# Nanobody replacements against a MerR family regulator

The target is a MerR family transcriptional regulator from Aurantimonas, possibly a single domain of it.

Target sequence: MNLAIGDLSRRTGVKIPTIRYYEEIGLLPAPPRSAGNRRLYGEAHLRRLGFVRHARELGFDIEAIRELLDLAGHPTRPCAKADEIATAHLADIDRKRSEEHTS

Starting nanobody, numbered sequentially along the chain: QVQLQESGGGLVQAGGSLRLSCAASGSISGIAFMGWYRQAPGKEREFVAGIFWGGTLNYADSVKGRFTISRDNDTVYLQMNSLKPEDTAVYYCAAARVTSERGVGMTIYWGQGTQVTVSS

Co-folded model of the target and the binder:
């Protein structure tokens, strides 16, 4: 899938200046260029811009959106997994005492 | 499917406190964020406070120093102190599930809302 910026704008409902701003600040990765030096956007750009648009509609600021993207890009679901492991250890009174004495 | 159950709303005098809670249940794996939004009559819904599963906390400027968000397992709490009449609104819990399996995606789940009324 290769979209010009106008097609990306129409499909996502995000205005072209806003798309360019998101590229500038790193929320949207720089697209490859055509032989005529036009930006070519793929399906990954379409999905990411849709994600950013949806988050903005819900009131997330730019830094909150970066956090969501970081969590999506890492296997950091993770508070559930980390909580599961940590709950087993943190509920252990001996472990808490050990932390106090060994650090 | 994620279900969000809010509680703790009510009527309180200005300067008072309330504690809201939101329990998440169902298919809760992949939730990366839970938070609170509010909507007063005739106004747009606005962000209040949120907690990311990485531990980051965010607050709207209007509530910083007065509200505290916290999490215990799948339940998120909003401690609201020094309440003002301007805080009167329906408060909604929200949860964001994020995925990256087929490109980045997000699904938002909303609670039913709980009324907070602050009388002067």

All structures and binding outcomes here are a model's in silico predictions, not measurements.

Mutant 1. The starting design is the first incumbent, and this mutant carries G54->Q/V98->W. Binder G54, in CDR2, grazes target E67 and L71, while V98, in CDR3, nestles among target F51, L68, L71 and A72. Introduce the pair and what you get is a predicted decline in binding. The model cannot place the mutant with confidence. Tryptophan may be too bulky for a site that holds valine, although the glutamine could also contribute.

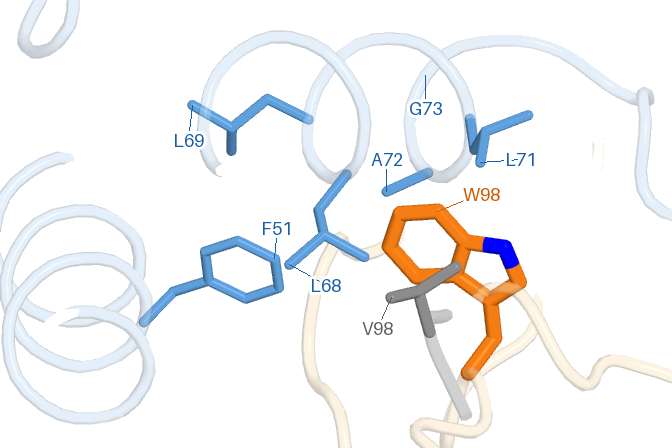
V98->W laid onto the incumbent's pose near target F51, L68, L71 and A72, with the old side chain gray, the new one orange and target residues blue. Throughout, dashed lines are the polar contacts of just the one model drawn; a bond that most other predictions lack is treated as absent in the text.

Mutant 2. In G30->D/A32->F/F52->Y, binder G30 of CDR1 has no lasting target contact, A32 rests on target L71, and F52 of CDR2 lies across target A64, E67, L68 and L71. With these in place, predicted binding falls. No reliable pose emerges. A large ring at 32 could crowd L71, and a hydroxyl at 52 could be costly to bury, but the effects cannot be separated.

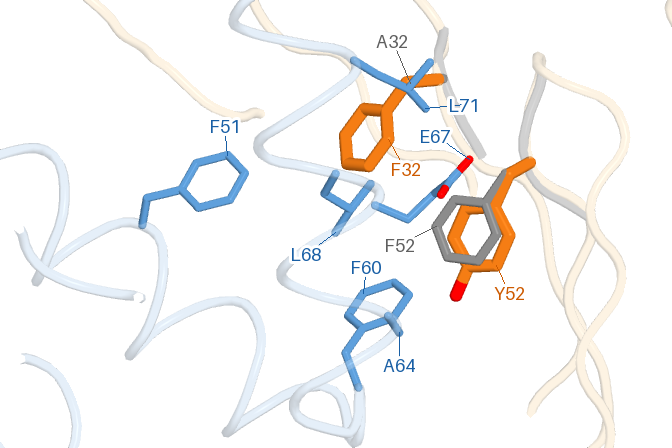
F52->Y and A32->F laid onto the incumbent's pose beside target F60, A64, E67, L68 and L71.

Mutant 3. V98->T/G105->V alters two CDR3 residues: V98, in its hydrophobic cluster, and G105, which only brushes target F51. The pair appears to have essentially no effect on predicted binding, and the incumbent stays. T98 keeps just a faint contact with target A72, and V105 still only brushes F51. As the pose shifts, binder V104 trades target R48 for A72 and H74. Threonine has nearly valine's shape, which may explain the tolerance, and V104's new contacts may offset the lost packing.

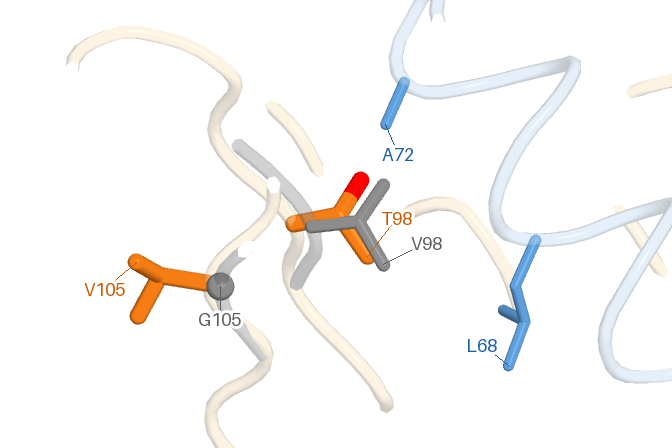
V98->T and G105->V near target L68 and A72, with the old binder laid onto the new pose.

Mutant 4. S29->A/T99->S replaces a CDR1 serine with no consistent target contact and a CDR3 threonine that skims target A72. Incorporating both is predicted to leave affinity about where it is, so neither is kept. The pose moves, but A29 remains unengaged and S99 skims A72 as before. These modest changes probably matter little because neither side chain is doing much at the interface.

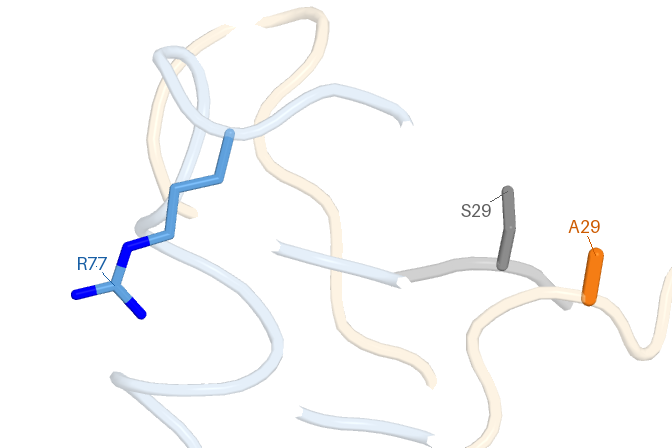
S29->A shown with target R77.

Mutant 5. W53->V/T99->S pairs the same change at 99 with a CDR2 replacement, where binder W53, for all its size, hardly reaches target L71. One would expect this variant to bind more tightly than the incumbent, and it takes over. V53 now sits against L71, while S99 still skims target A72. In the shifted pose, binder V104 gains target H74 and S100 loses its hydrogen bond to the A72 backbone. T99->S gave no gain in mutant 4, so a compact valine fitting against leucine is the likelier explanation, though it is not tested alone.

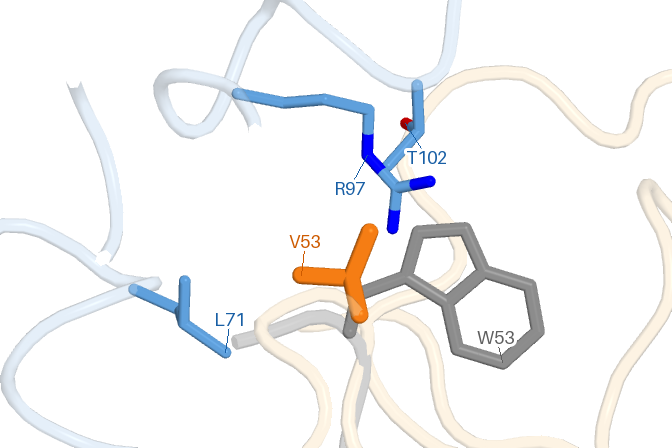
W53->V with target L71, R97 and T102, the old binder laid onto the new pose.

Mutant 6. A32->F/F33->V swaps large and small in CDR1, where binder A32 meets target L71 and F33 meets target F60. If these replacements were made, binding would probably be severely compromised. The model finds no convincing arrangement for the complex. This is the second decline involving F32, which suggests limited room beside L71, and valine at 33 may also be too short to reach F60.

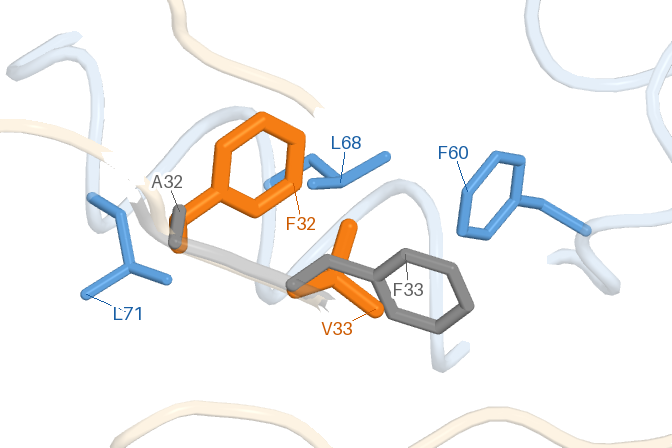
A32->F and F33->V laid onto the incumbent's pose near target F60, L68 and L71.

Mutant 7. V98->A is a single replacement, trimming the binder side chain that touches target F51, L68, L71 and A72. Introduce it and what you get is a steep drop in predicted binding. The pose becomes uncertain. With nothing else changed, the loss belongs to position 98, and the likely reason is that alanine leaves a hydrophobic hollow underfilled. Threonine, tolerated in mutant 3, at least preserves the branched shape.

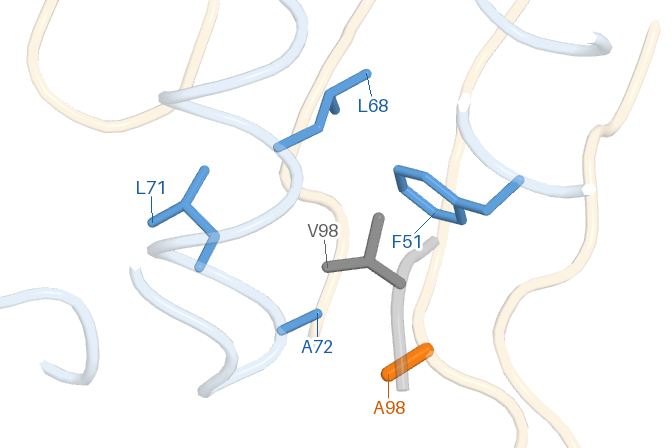
V98->A laid onto the incumbent's pose among target F51, L68, L71 and A72.

Mutant 8. In G54->Y/G105->R/M106->I, binder G54 has no regular partner, G105 grazes target F51, and M106 of CDR3 lies along target F51, H54 and A55. With all three in place, predicted binding falls sharply. No trustworthy pose remains to inspect. Branched isoleucine may not follow the surface as flexible methionine does, and either glycine site may be unable to take so large a residue.

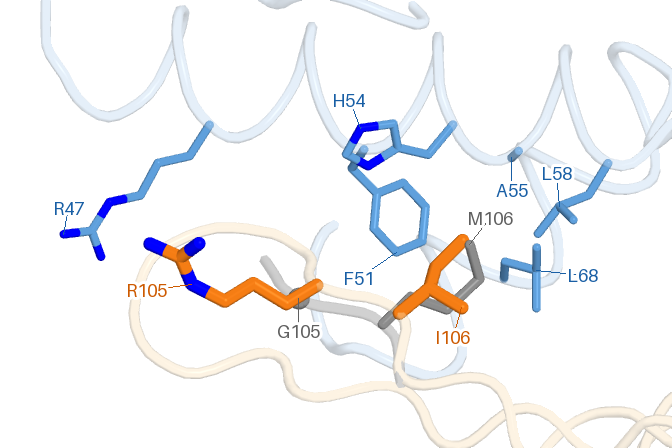
M106->I and G105->R laid onto the incumbent's pose near target R47, F51, H54, A55 and L58.

Mutant 9. V53->T/S100->L changes the binder valine resting on target L71 and a CDR3 serine that now only brushes target A72 and H74. The pair appears, in the model, to impair binding. The complex is not confidently placed. Threonine would bring a polar group to a greasy contact, and leucine may be too large beside A72, so either could be responsible.

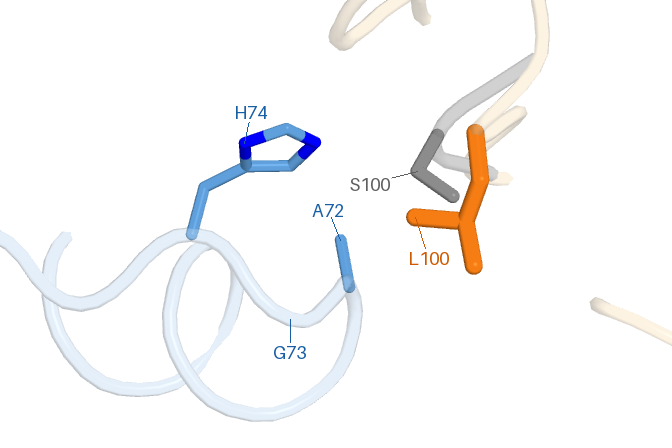
S100->L beside target A72, G73 and H74.

Mutant 10. G30->R/F33->W revisits CDR1, where binder G30 makes no stable contact and F33 leans on target F60. Incorporating the pair is predicted to boost affinity, and this becomes the incumbent. W33 keeps the F60 contact, while R30 has no steady partner. The pose adjusts: binder S100 regains its hydrogen bond to the target A72 backbone, M106 reaches target L68, and V104 leaves target H74. Binder R102 also no longer sits close to the like charge of target R47. The broader ring may seat the binder better, but the credit belongs to the pair.

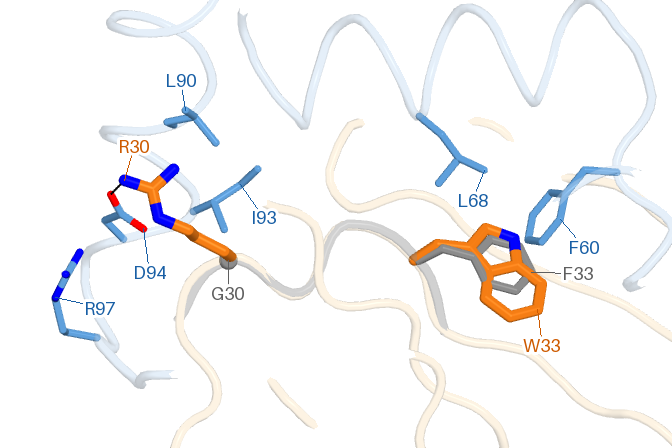
G30->R and F33->W with target F60, L68, L90, I93, D94 and R97, the old binder laid onto the new pose.

Mutant 11. I28->F/A32->G replaces a CDR1 isoleucine that has no steady target contact and the alanine resting on target L71. One would expect this variant to bind more weakly than the incumbent. F28 finds no partner, and G32 only grazes L71. In the altered pose, binder V53 also loses its hold on L71, though V104 picks up target H74. Alanine's lone methyl group plausibly helps anchor this part of the interface.

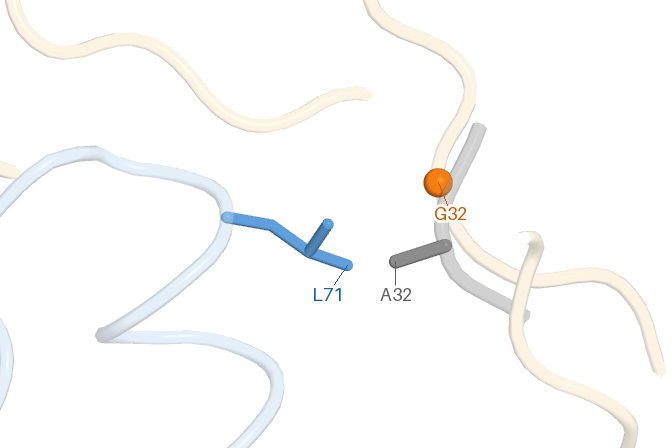
A32->G next to target L71.

Mutant 12. G105->S stands alone, at a CDR3 position that makes only glancing contact with target F51. If it were made, binding would probably be improved, so S105 is carried forward. The pose shifts, yet serine touches F51 just as lightly, and the contacts do not explain the gain. Serine has less backbone freedom than glycine and might steady the loop, but that is conjecture.

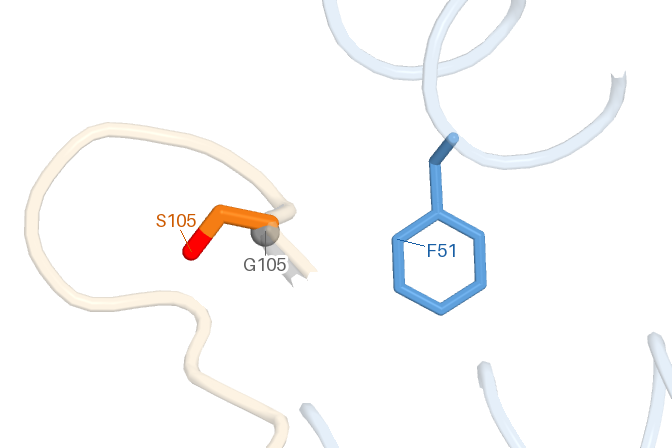
G105->S beside target F51, with the old binder laid onto the new pose.

Mutant 13. In V98->A/S100->A, binder V98 currently contacts target F51, L71 and A72, and S100 hydrogen-bonds to the A72 backbone. Introduce both alanines and what you get is a decline in computed binding. A98 retains F51 and A72 but loses L71. A100 lies against A72 and forms a backbone-to-backbone hydrogen bond with it. Given mutant 7, the smaller residue at 98 is the probable cause.

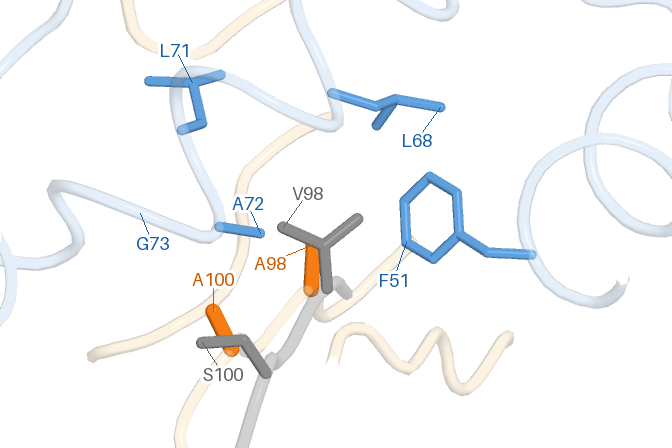
V98->A and S100->A near target F51, L68, L71, A72 and G73.

Mutant 14. S29->Y/F52->Y changes binder S29, which now skims target T76, and F52, which spans target F60, A64, E67, L68 and L71. With the two tyrosines in place, predicted binding falls a long way. The model settles on no dependable pose. Both mutants containing Y52 have declined, consistent with a snug, mostly nonpolar site that has no place for a hydroxyl, though neither isolates it.

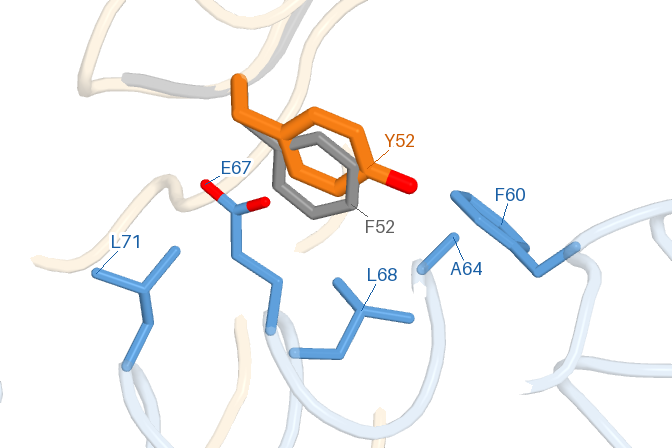
F52->Y laid onto the incumbent's pose among target F60, A64, E67, L68 and L71.

Mutant 15. R102->Y/S105->I/M106->P reworks CDR3. Binder R102 hydrogen-bonds through its backbone to target R47, S105 brushes target F51, and M106 contacts target F51, H54, A55 and L68. The set appears to impair predicted binding severely. Y102 loses the R47 bond and merely grazes target G73. I105 presses on F51, while P106 keeps F51 and L68 and gains A72 but gives up H54 and A55. As the pose shifts, binder A96 gains L68, but R30, F52 and V53 lose target P75, F60 and L71, respectively. Proline may reshape the loop at a cost that the new contacts cannot repay.

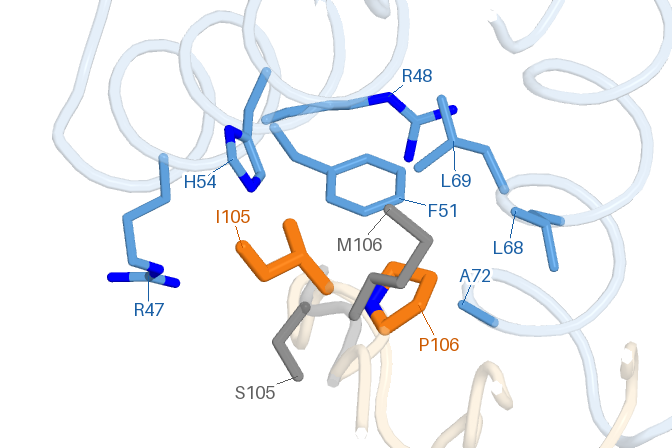
M106->P and S105->I near target R47, F51, H54, L68 and A72.

Mutant 16. R97->L/S100->L replaces binder R97, a CDR3 residue without a steady target partner, and S100, which hydrogen-bonds to the target A72 backbone. Incorporating the leucines is predicted to reduce affinity greatly. L97 stays unengaged, and L100 lies against target A72 and G73 without the hydrogen bond. The pose moves, and binder R30 loses target P75. Together with mutant 9, this suggests that position 100 needs to be small, although R97 could have a role within the binder.

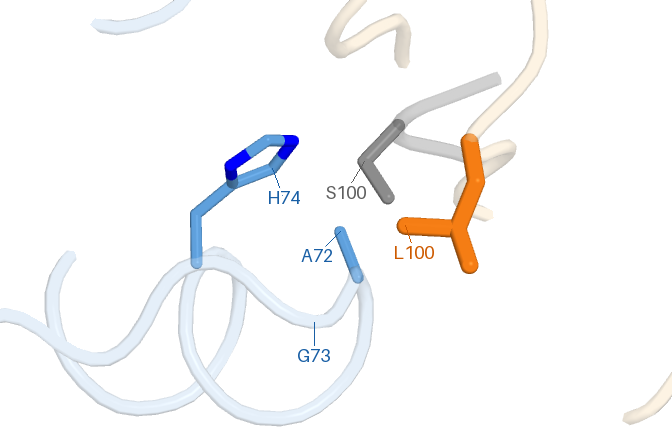
S100->L against target A72, G73 and H74.

Mutant 17. In G54->T/A96->I/S100->A, neither binder G54 nor A96, in CDR3, has a consistent target contact, and S100 bonds to the target A72 backbone. One would expect this variant to bind more tightly than the incumbent, which it replaces. In the shifted pose, T54 hydrogen-bonds to target E67, I96 reaches target F60, and A100 rests on A72 with a backbone-to-backbone bond. Each is chemically sensible: a hydroxyl for a carboxylate, a hydrocarbon for an aromatic ring, and a small residue where backbones approach. Their separate contributions are unknown.

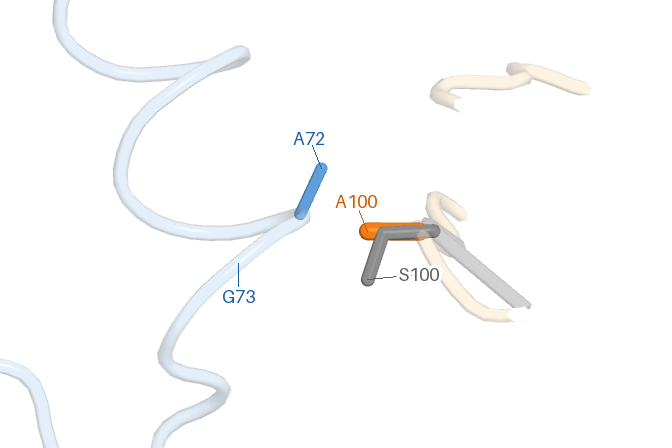
S100->A beside target A72 and G73, with the old binder laid onto the new pose.

Mutant 17 is the best design overall, with a confidently modelled interface and far better predicted binding than the start. It carries G30->R/F33->W/W53->V/G54->T/A96->I/T99->S/S100->A/G105->S.

Final sequence: QVQLQESGGGLVQAGGSLRLSCAASGSISRIAWMGWYRQAPGKEREFVAGIFVTGTLNYADSVKGRFTISRDNDTVYLQMNSLKPEDTAVYYCAAIRVSAERGVSMTIYWGQGTQVTVSS

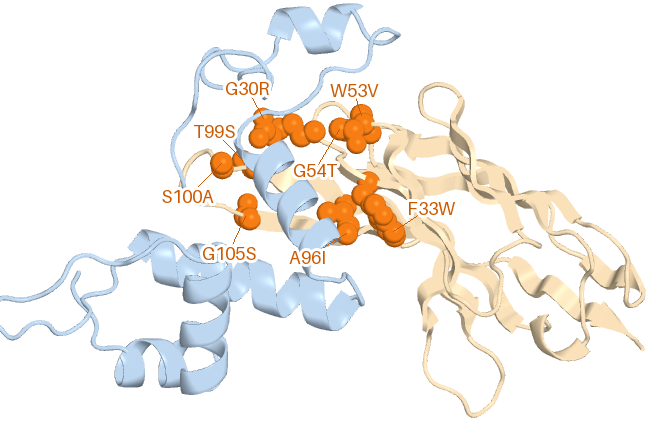
The final complex, with the target pale blue, the binder pale orange and side chains that differ from the start as orange spheres.

The predictions favor a binder that covers this target's largely helical, hydrophobic face with closely fitted side chains. Around target L71, they favor alanine at binder position 32, valine at 53 and phenylalanine at 52. Target F60 takes an aromatic ring at 33, tryptophan in the best design, along with F52 and I96. In CDR3, position 98 wants a valine-sized residue against target F51, L71 and A72, and flexible M106 spans target F51, H54 and A55. Serine is favored over glycine at 105, for reasons the contacts leave open. Binder V104, on target R48, F51 and L69, and I108, on target L58, extend the packing but were never varied.

Polar contacts complete the modelled interface. Binder T54 and T56 bond to target E67, and a small residue at 100 bonds to the target A72 backbone. Binder R30 also bonds to that backbone and rests on target P75, while framework Y37 bonds to the target L58 backbone. The backbones of binder S29 and R102 engage target E84 and R47, respectively.

The clearest thing to avoid, by these predictions, is shrinking position 98 to alanine. With less certainty, because they came in combination, the predictions also disfavor tryptophan at 98, phenylalanine or glycine at 32, valine at 33, tyrosine at 52, threonine at 53, leucine at 100, and isoleucine or proline at 106.